# Mutating a minibinder against a DUF1285 domain-containing protein

The target was a DUF1285 domain-containing protein from Gammaproteobacteria.

Target sequence: MNEASDTGGSLEELLGQVPDRHHALSGKDGVLSVNGRHPAPLDQWQPDYCGDIDMAISSDGTWYHEGVMIKRPELWQLFAGILRREADDEYYLVTPVEKCRVDVALHPLIITDVQLHEAGENAQLLAVLNAGGAFPVGPDYPLKLEEKAGGAAYIDLPHGLSALCSRAAWYRLVDLASDDHSIISGGAKFFLG

Starting binder: DAERERLLEIMKQMMIKGEGPTEEVLQEVKDAMRAAGGKSLILDLFKALKDDDELFERMVRSQ

The two are predicted to dock like this:
């Protein structure tokens, strides 16, 4: 049941306001599923390995097939919803019947926007993803810094995935930080370097 | 054909709607792939969607 507050409401209300592309990642956390939809049970699938396919995700989050950019966002977003990093640190597109390895240069997903809600110790930063959905920065999704991207922030995600701030999102995040280069979210404090 | 359309609907249910079909349906898909000698459903689906705008629109729309 929605419990309205004047300035953004509960975490569930905030996450419900972000466009929800359930297959991208929004339903993987159950807690973030405001409508009670059950996410695809990607973790339950242990299919046969079908080999490599010539798909690659570059360090800026661009998808390629056979070296050609996949320009239609809805197309690569569809396949991002079945992406999984496994214990061998390789990335796979996974269905119940097969999994195929794809190349990922750095991080498979991109934080395209950051949104700060509330202030002080109640502040909640949301990381909005290129594949759809958002994740609440805090103890469950802490900001980490990526040396290979000039210290830009990333978060780890379900299914072994991760999302790196785009340049624009990173600059916005830095602008939101306090004078000591920190940001408070979800009751935790993170230093941006 | 009709078998291709069934496979696309199952993939739509899994990838877009977030609802998995039953285990029996999944086994049916595995058996059909094995009988057809196909190498990768994922790659075949990607190529079909990349090259066929009408198919892509049917796949991603909820109508």
């Amino acid at each position: 049941m929605n419990e309205a507050s004047d300035t953004g409401g509960s975490l569930e209300e905030l996450l419900g306001q972000v466009p929800d592309r359930h297959h991208a990642l929004s339903g993987k956390d159950g807690v973030l599923s405001v409508n009670g939809r059950h996410p695809a049970p990607l973790d339950q699938w242990q299919p046969d390995y079908c080999g490599d396919i010539d798909m690659a995700i570059s360090s800026d989050g661009t998808w390629y097939h056979e070296g050609v950019m996949i320009k239609r966002p809805e197309l690569w977003q569809l396949f991002a919803g079945i992406l999984r990093r496994e214990a061998d640190d390789e990335y796979y597109l996974v269905t119940p019947v097969e999994k195929c390895r794809v190349d990922v240069a750095l991080h498979p997903l991109i934080i395209t926007d950051v949104q700060l809600h509330e202030a002080g110790e109640n502040a909640q930063l949301l990381a909005v993803l290129n594949a759809g959905g958002a994740f609440p920065v805090g103890p469950d999704y802490p900001l980490k810094l990526e040396e290979k991207a000039g210290g830009a922030a990333y978060i780890d995600l379900p299914h072994g995935l991760s999302a790196l701030c785009s340049r624009a999102a990173w600059y916005r995040l830095v602008d939101l930080a306090s004078d000591d280069h920190s940001i408070i979210s979800g009751g935790a404090k993170f230093f941006l370097g | 054909d009709a078998e291709r359309e069934r496979l696309l609907e199952i993939m739509k249910q899994m990838m877009i709607k977030g609802e998995g079909p039953t285990e029996e349906v999944l086994q049916e898909v595995k058996d059909a792939m094995r009988a057809a000698g196909g190498k990768s459903l994922i790659l075949d689906l990607f190529k079909a969607l990349k090259d066929d705008d009408e198919l892509f629109e049917r796949m991603v729309r909820s109508q």

All structures and binding effects here were computed and would need confirmation by experiment.

## Step 1: Position 16

With leucine in place of the binder's Ile16, predicted binding looked unchanged. Both isomers packed against target Leu78, and leucine also reached target His23, to no evident benefit. The starting binder remained the parent sequence, the best design so far.

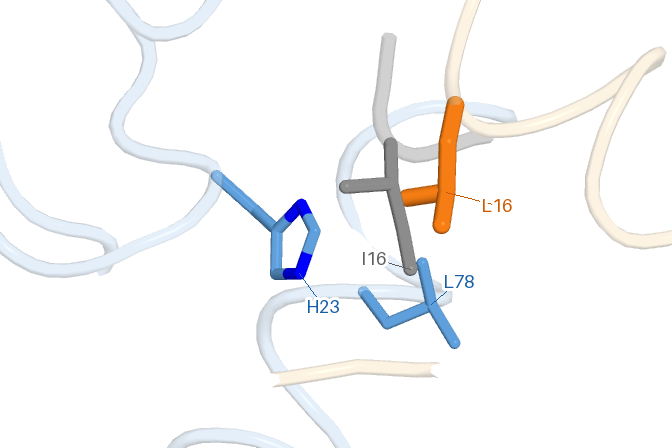
Leucine in place of Ile16 near His23 and Leu78, with the old side chain gray, the new one orange and target residues blue. In every panel, a dashed line is a polar contact in that particular model; a bond that most other predictions lack is treated as absent in the text.

## Step 2: Positions 46 and 50

The model estimated that tyrosine in place of Phe46, with phenylalanine in place of Lys50, did not change binding, so neither was kept. Either ring at 46, in the binder's third helix, lay against target Met55, His65, Ile70, Leu75 and Phe79. This largely nonpolar patch apparently had little use for a hydroxyl. Residue 50 still touched target Leu75.

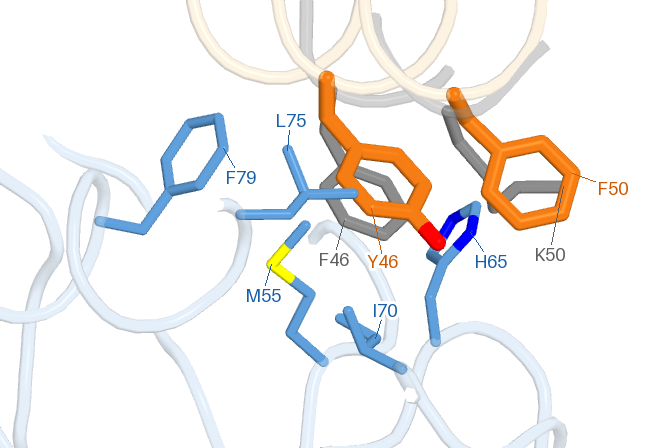
Tyr46 and Phe50 near target Met55, His65, Ile70, Leu75 and Phe79, with the old binder superimposed.

## Step 3: Position 41

For isoleucine in place of Leu41, the computed verdict was an equivalent binder, and leucine stayed. Isoleucine added packing against target Glu98, but the hydrogen bond to that residue came from the binder's backbone, which either amino acid could supply.

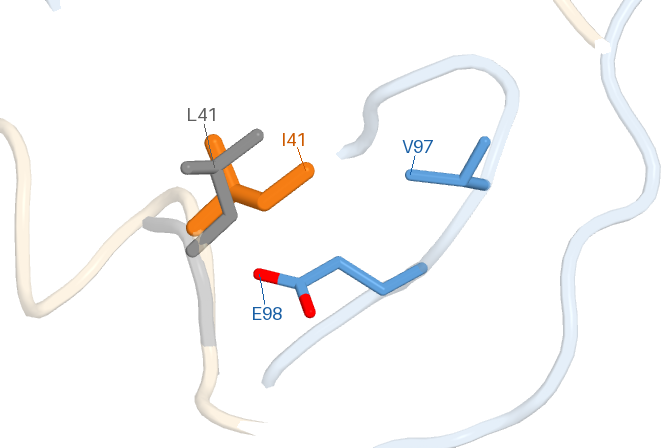
Isoleucine in place of Leu41, beside target Val97 and Glu98.

## Step 4: Position 56

The mutant with leucine in place of Phe56 looked like an improvement in the predictions and became the parent sequence. In the fourth helix, leucine kept the ring's contacts with target Glu74 and Leu75 but lost Arg72. A smaller hydrophobic group may have fitted more easily, although the contacts alone did not explain the gain.

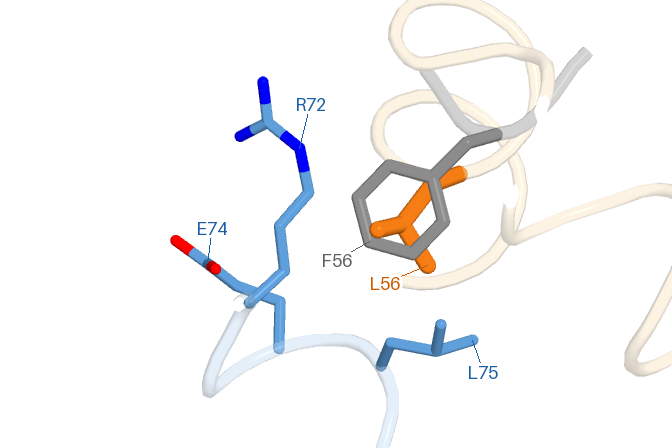
Leucine in place of Phe56, with target Arg72, Glu74 and Leu75.

## Step 5: Positions 41 and 49

Threonine in place of Leu41 and phenylalanine in place of Leu49 were estimated to diminish binding sharply, and were discarded. Thr41 added a hydrogen bond to target Glu98. Residue 49 exchanged target Leu75 for Leu78 and Phe79, while binder Ile16 and Val60 lost contact with Leu78. The ring may have crowded its neighbors, but neither mutation was tested alone.

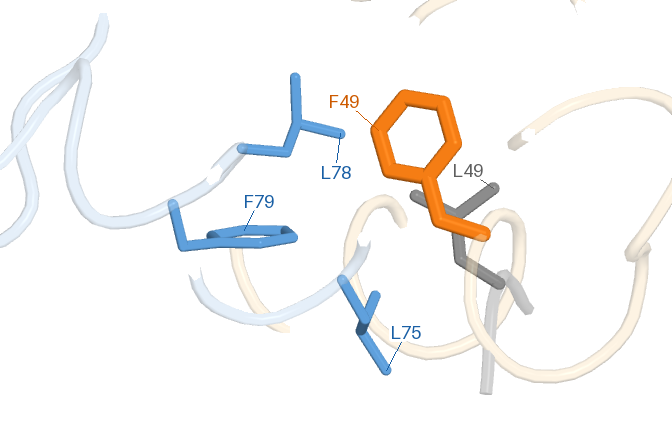
Phenylalanine in place of Leu49, among target Leu75, Leu78 and Phe79.

## Step 6: Position 15

Isoleucine in place of Met15 gave a binder predicted to be impaired, so methionine stayed. Isoleucine still packed against target Leu78 and Ile82 and gained a backbone hydrogen bond to His23, while binder Val60 lost Leu78. Its stiffer, β-branched side chain perhaps suited this spot in the first helix less well.

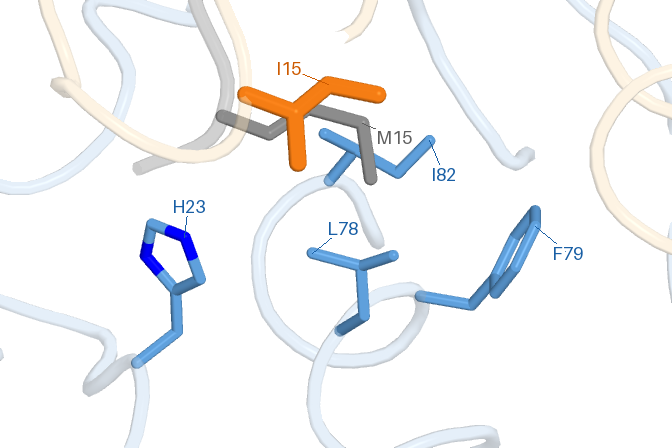
Isoleucine in place of Met15, near target His23, Leu78, Phe79 and Ile82.

## Step 7: Positions 7 and 18

With lysine in place of Leu7 and tyrosine in place of Gly18, modelled binding improved, and both entered the parent sequence. Glycine had only grazed the target's loop from His38 to Pro41, whereas tyrosine rested on Ala40, Pro41 and Trp45, surfaces well suited to an aromatic ring. Lys7 reached target Val97, which leucine had not. Along the same binder helix, Ile10 and Met11 also gained Val97, while Met15 and Ile16 left Leu78.

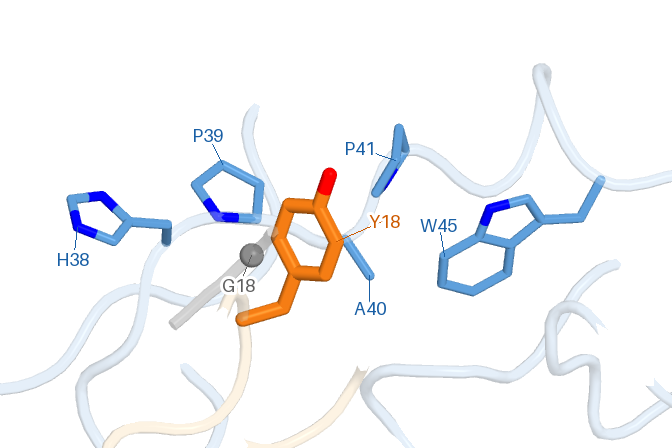
Tyrosine in place of Gly18, with target His38, Pro39, Ala40, Pro41 and Trp45.

## Step 8: Positions 19, 39, 50 and 59

The model estimated that glutamine in place of Glu19, proline in place of Lys39, histidine in place of Lys50 and phenylalanine in place of Met59 together boosted binding. All were carried forward. Their contacts hardly changed: Gln19 skimmed the target, Pro39 had no lasting contact, His50 touched target Leu75 and Phe59 covered Leu78. Binder Gln63 newly met target Arg37, but no single mutation could be credited.

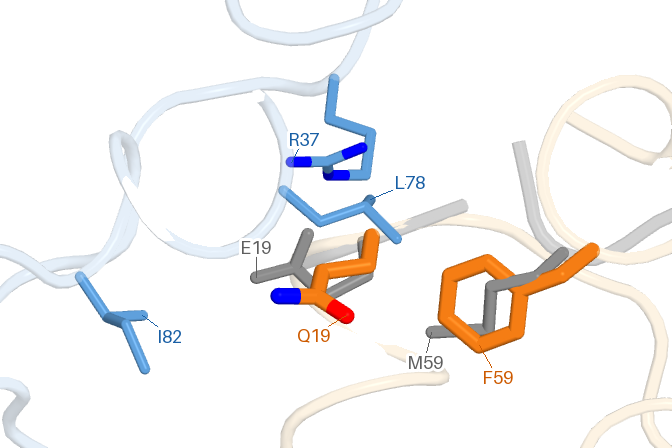
Gln19 and Phe59 in place of glutamate and methionine, near target Arg37, Leu78 and Ile82.

## Step 9: Position 18

For glycine in place of Tyr18, the computed verdict was a weaker binder, and tyrosine was retained. Without the ring's packing on target Ala40, Pro41 and Trp45, the binder shifted. Its Lys7 and Ile10 lost target Val97, and Met15 returned to Leu78. This single reversal suggested that tyrosine helped position the first helix.

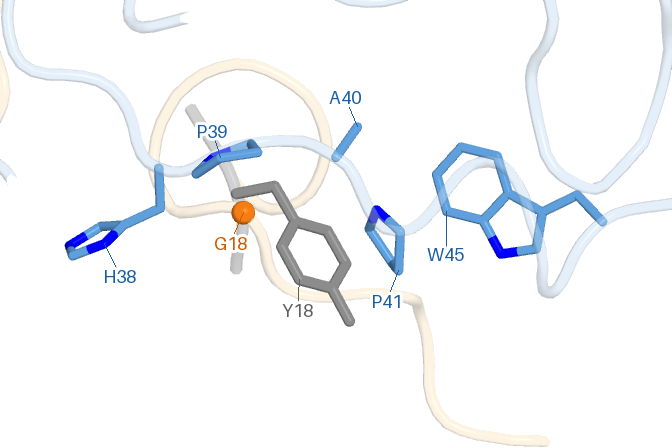
Glycine in place of Tyr18, beside target His38, Pro39, Ala40, Pro41 and Trp45.

## Step 10: Positions 14 and 19

The mutant with phenylalanine in place of Met14 and leucine in place of Gln19 looked no different in predicted binding and was set aside. Phe14 added target Ile82 to methionine's contacts with Trp45, Thr95 and Pro96, while residue 19 remained peripheral. Methionine apparently filled its site adequately.

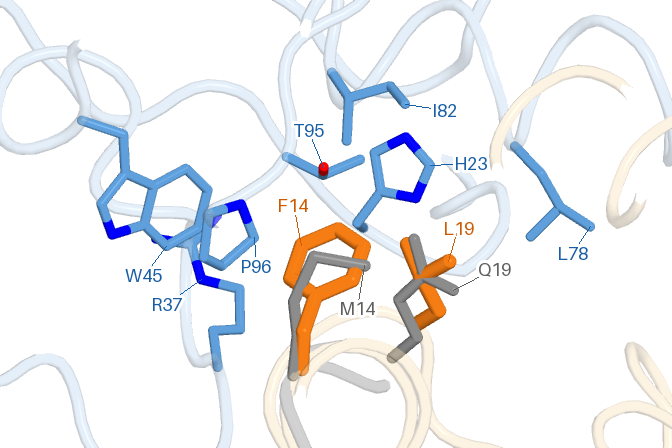
Phe14 and Leu19 in place of methionine and glutamine, with target His23, Arg37, Trp45, Leu78, Ile82, Thr95 and Pro96.

## Step 11: Positions 26 and 52

Alanine in place of Leu26 and asparagine in place of Asp52 were estimated to strengthen binding, and the pair joined the parent sequence. Neither position touched the target consistently before or after, so the contacts offered no explanation. An indirect effect on the binder's fold or charge was possible.

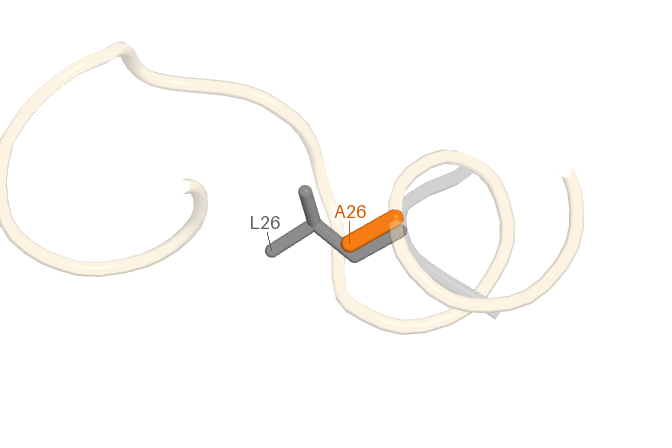
Alanine in place of Leu26, with no target residue near enough to draw.

## Step 12: Positions 43 and 60

Threonine in place of Leu43, with leucine in place of Val60, yielded a predicted equivalent of the parent sequence and was not adopted. The shorter Thr43 lost target His65, while Leu60 kept Glu74 and traded His22 for Leu78. Either both positions were tolerant or the effects cancelled.

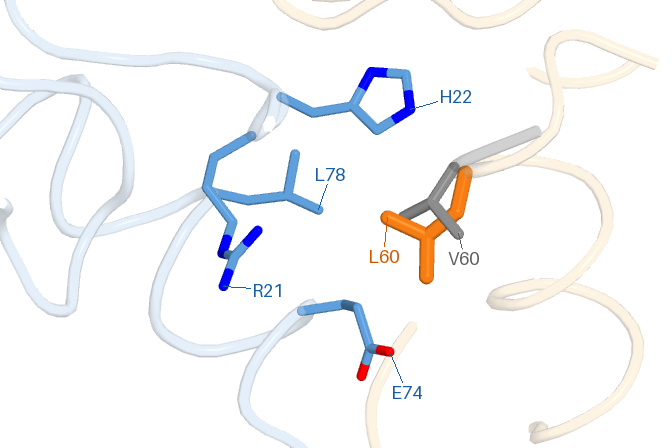
Leucine in place of Val60, near target Arg21, His22, Glu74 and Leu78.

## Step 13: Positions 7, 47, 50 and 56

With arginine in place of Lys7, glutamate in place of Lys47, phenylalanine in place of His50 and asparagine in place of Leu56, predicted binding looked far worse. All were dropped. The binder shifted, residue 7 lost target Val97, and Glu47 made no lasting contact, although Phe50 kept Leu75. Leu56 had packed against target Arg72, Glu74 and Leu75, but the polar asparagine only brushed Arg72. That loss was a plausible, though not isolated, cause.

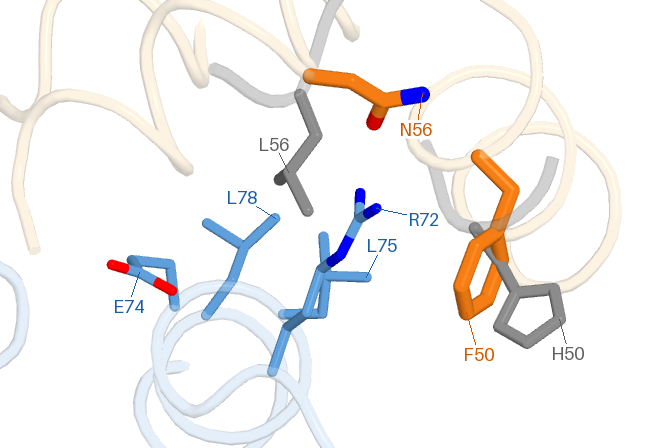
Asn56 and Phe50 in place of leucine and histidine, with target Arg72, Glu74, Leu75 and Leu78.

## Step 14: Positions 14 and 53

The model estimated no real change from phenylalanine in place of Met14 and glutamate in place of Asp53, so the parent sequence stood. Phe14 exchanged target Thr95 for Ile82. Glu53 preserved the salt bridge to target Arg72, suggesting that charge mattered more than length.

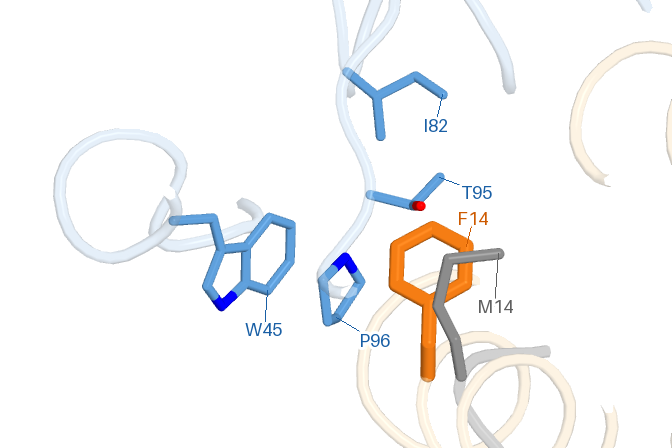
Phenylalanine in place of Met14, among target Trp45, Ile82, Thr95 and Pro96.

## Step 15: Positions 7, 18, 41 and 59

For leucine in place of Lys7, phenylalanine in place of Tyr18, valine in place of Leu41 and leucine in place of Phe59, the computed verdict was a severely impaired binder. None was kept. Residues 7 and 41 held their contacts, but Phe18 lost target Pro41 and Trp45, and Leu59 scarcely reached Leu78. Reduced coverage at either site could have contributed.

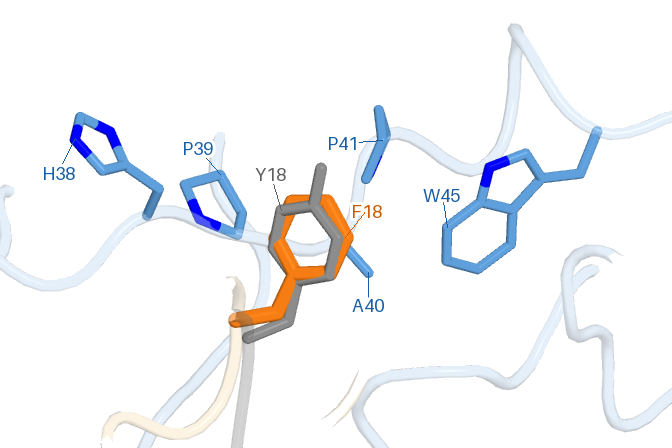
Phenylalanine in place of Tyr18, with target His38, Pro39, Ala40, Pro41 and Trp45.

## Step 16: Positions 41 and 56

The mutant with methionine in place of both Leu41 and Leu56 looked even with the parent sequence in the predictions and was not pursued. Met41 kept only the backbone bond to target Glu98. Met56 matched leucine's contacts with Arg72, Glu74 and Leu75, consistent with a preference for aliphatic side chains there.

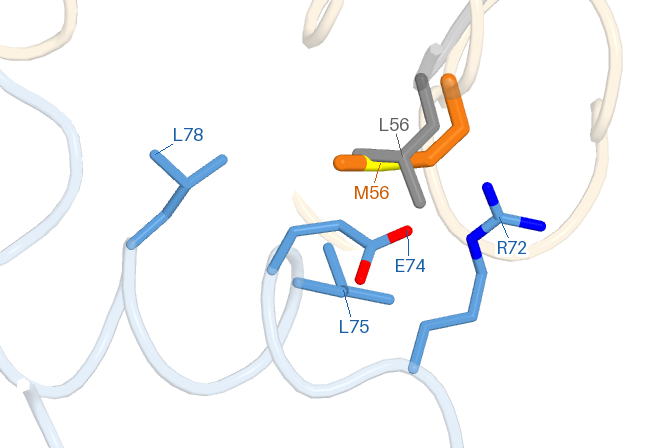
Methionine in place of Leu56, near target Arg72, Glu74, Leu75 and Leu78.

## Step 17: Positions 19 and 40

Tyrosine in place of Gln19 and leucine in place of Ser40 were estimated to leave binding unchanged, and were not retained. Tyr19 gained packing on target Leu78 and Ile82. Leu40 reached Cys50 and Cys100 but gave up serine's hydrogen bond to Glu98, perhaps offsetting the new contacts.

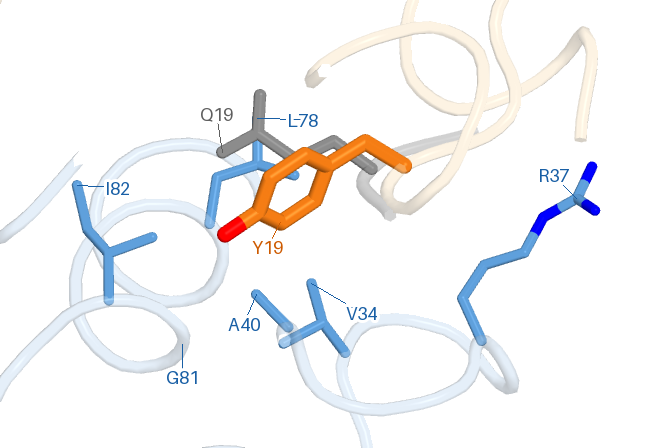
Tyrosine in place of Gln19, with target Val34, Arg37, Ala40, Leu78, Gly81 and Ile82.

## Step 18: Positions 41, 43, 61 and 62

Isoleucine in place of Leu41, methionine in place of Leu43, leucine in place of Arg61 and threonine in place of Ser62 gave a binder predicted to be equivalent, so the parent sequence stayed. Ile41 reached target Val97, Met43 added Ile53 and Thr62 met Asn35, while residue 61 remained clear. These extra contacts brought no evident advantage.

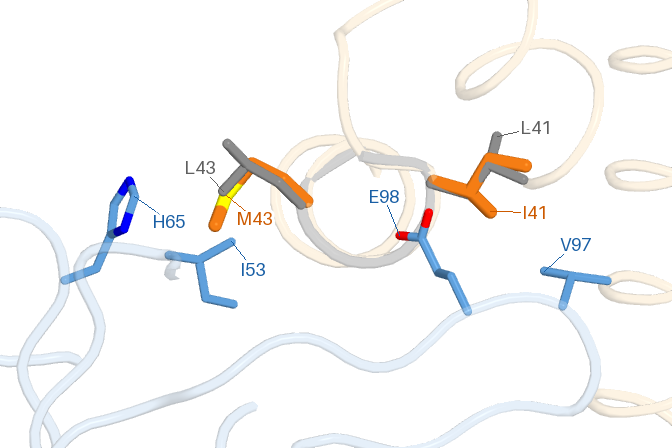
Met43 and Ile41 in place of leucines, near target Ile53, His65, Val97 and Glu98.

## What the predictions favored

The best design came from step 11 and also carried the mutations of steps 4, 7 and 8. It had a confidently modelled interface and was predicted to bind far better than the starting binder.

Final binder: DAERERKLEIMKQMMIKYQGPTEEVAQEVKDAMRAAGGPSLILDLFKALHDNDELLERFVRSQ

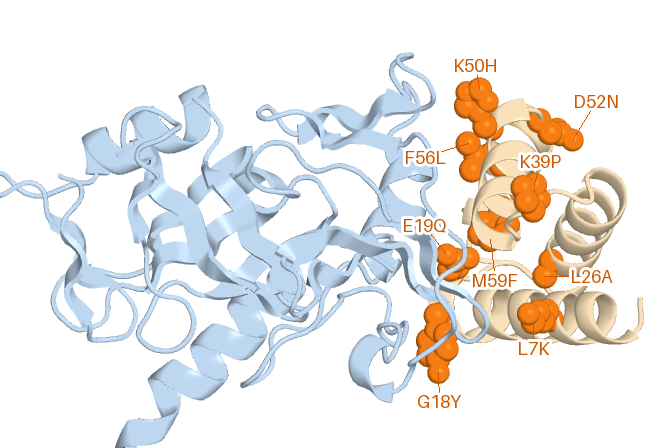
The final complex, with the target pale blue, the binder pale orange and side chains differing from the start as orange spheres.

In the first helix, the predictions favored tyrosine at 18 against the target's His38–Pro41 loop and Trp45, with nonpolar Ile10, Met11 and Met14 along target Thr95–Val97. In the third, binder Ser40 and the backbones of residues 41 and 42 hydrogen-bonded to target Glu98. Ile42, never varied, packed against target Leu93 and Cys100, and an aromatic ring at 46 covered the patch around Leu75 and Phe79. The fourth helix was best served by an acid at 53 facing target Arg72, leucine or methionine at 56 against Leu75, and probably phenylalanine at 59 on Leu78.

The predictions argued against glycine at 18 and isoleucine at 15. Less certainly, because they came with other mutations, they disfavored phenylalanine at 18 or 49, asparagine at 56 and leucine at 59. Simply adding contacts at the margins seldom improved predicted binding.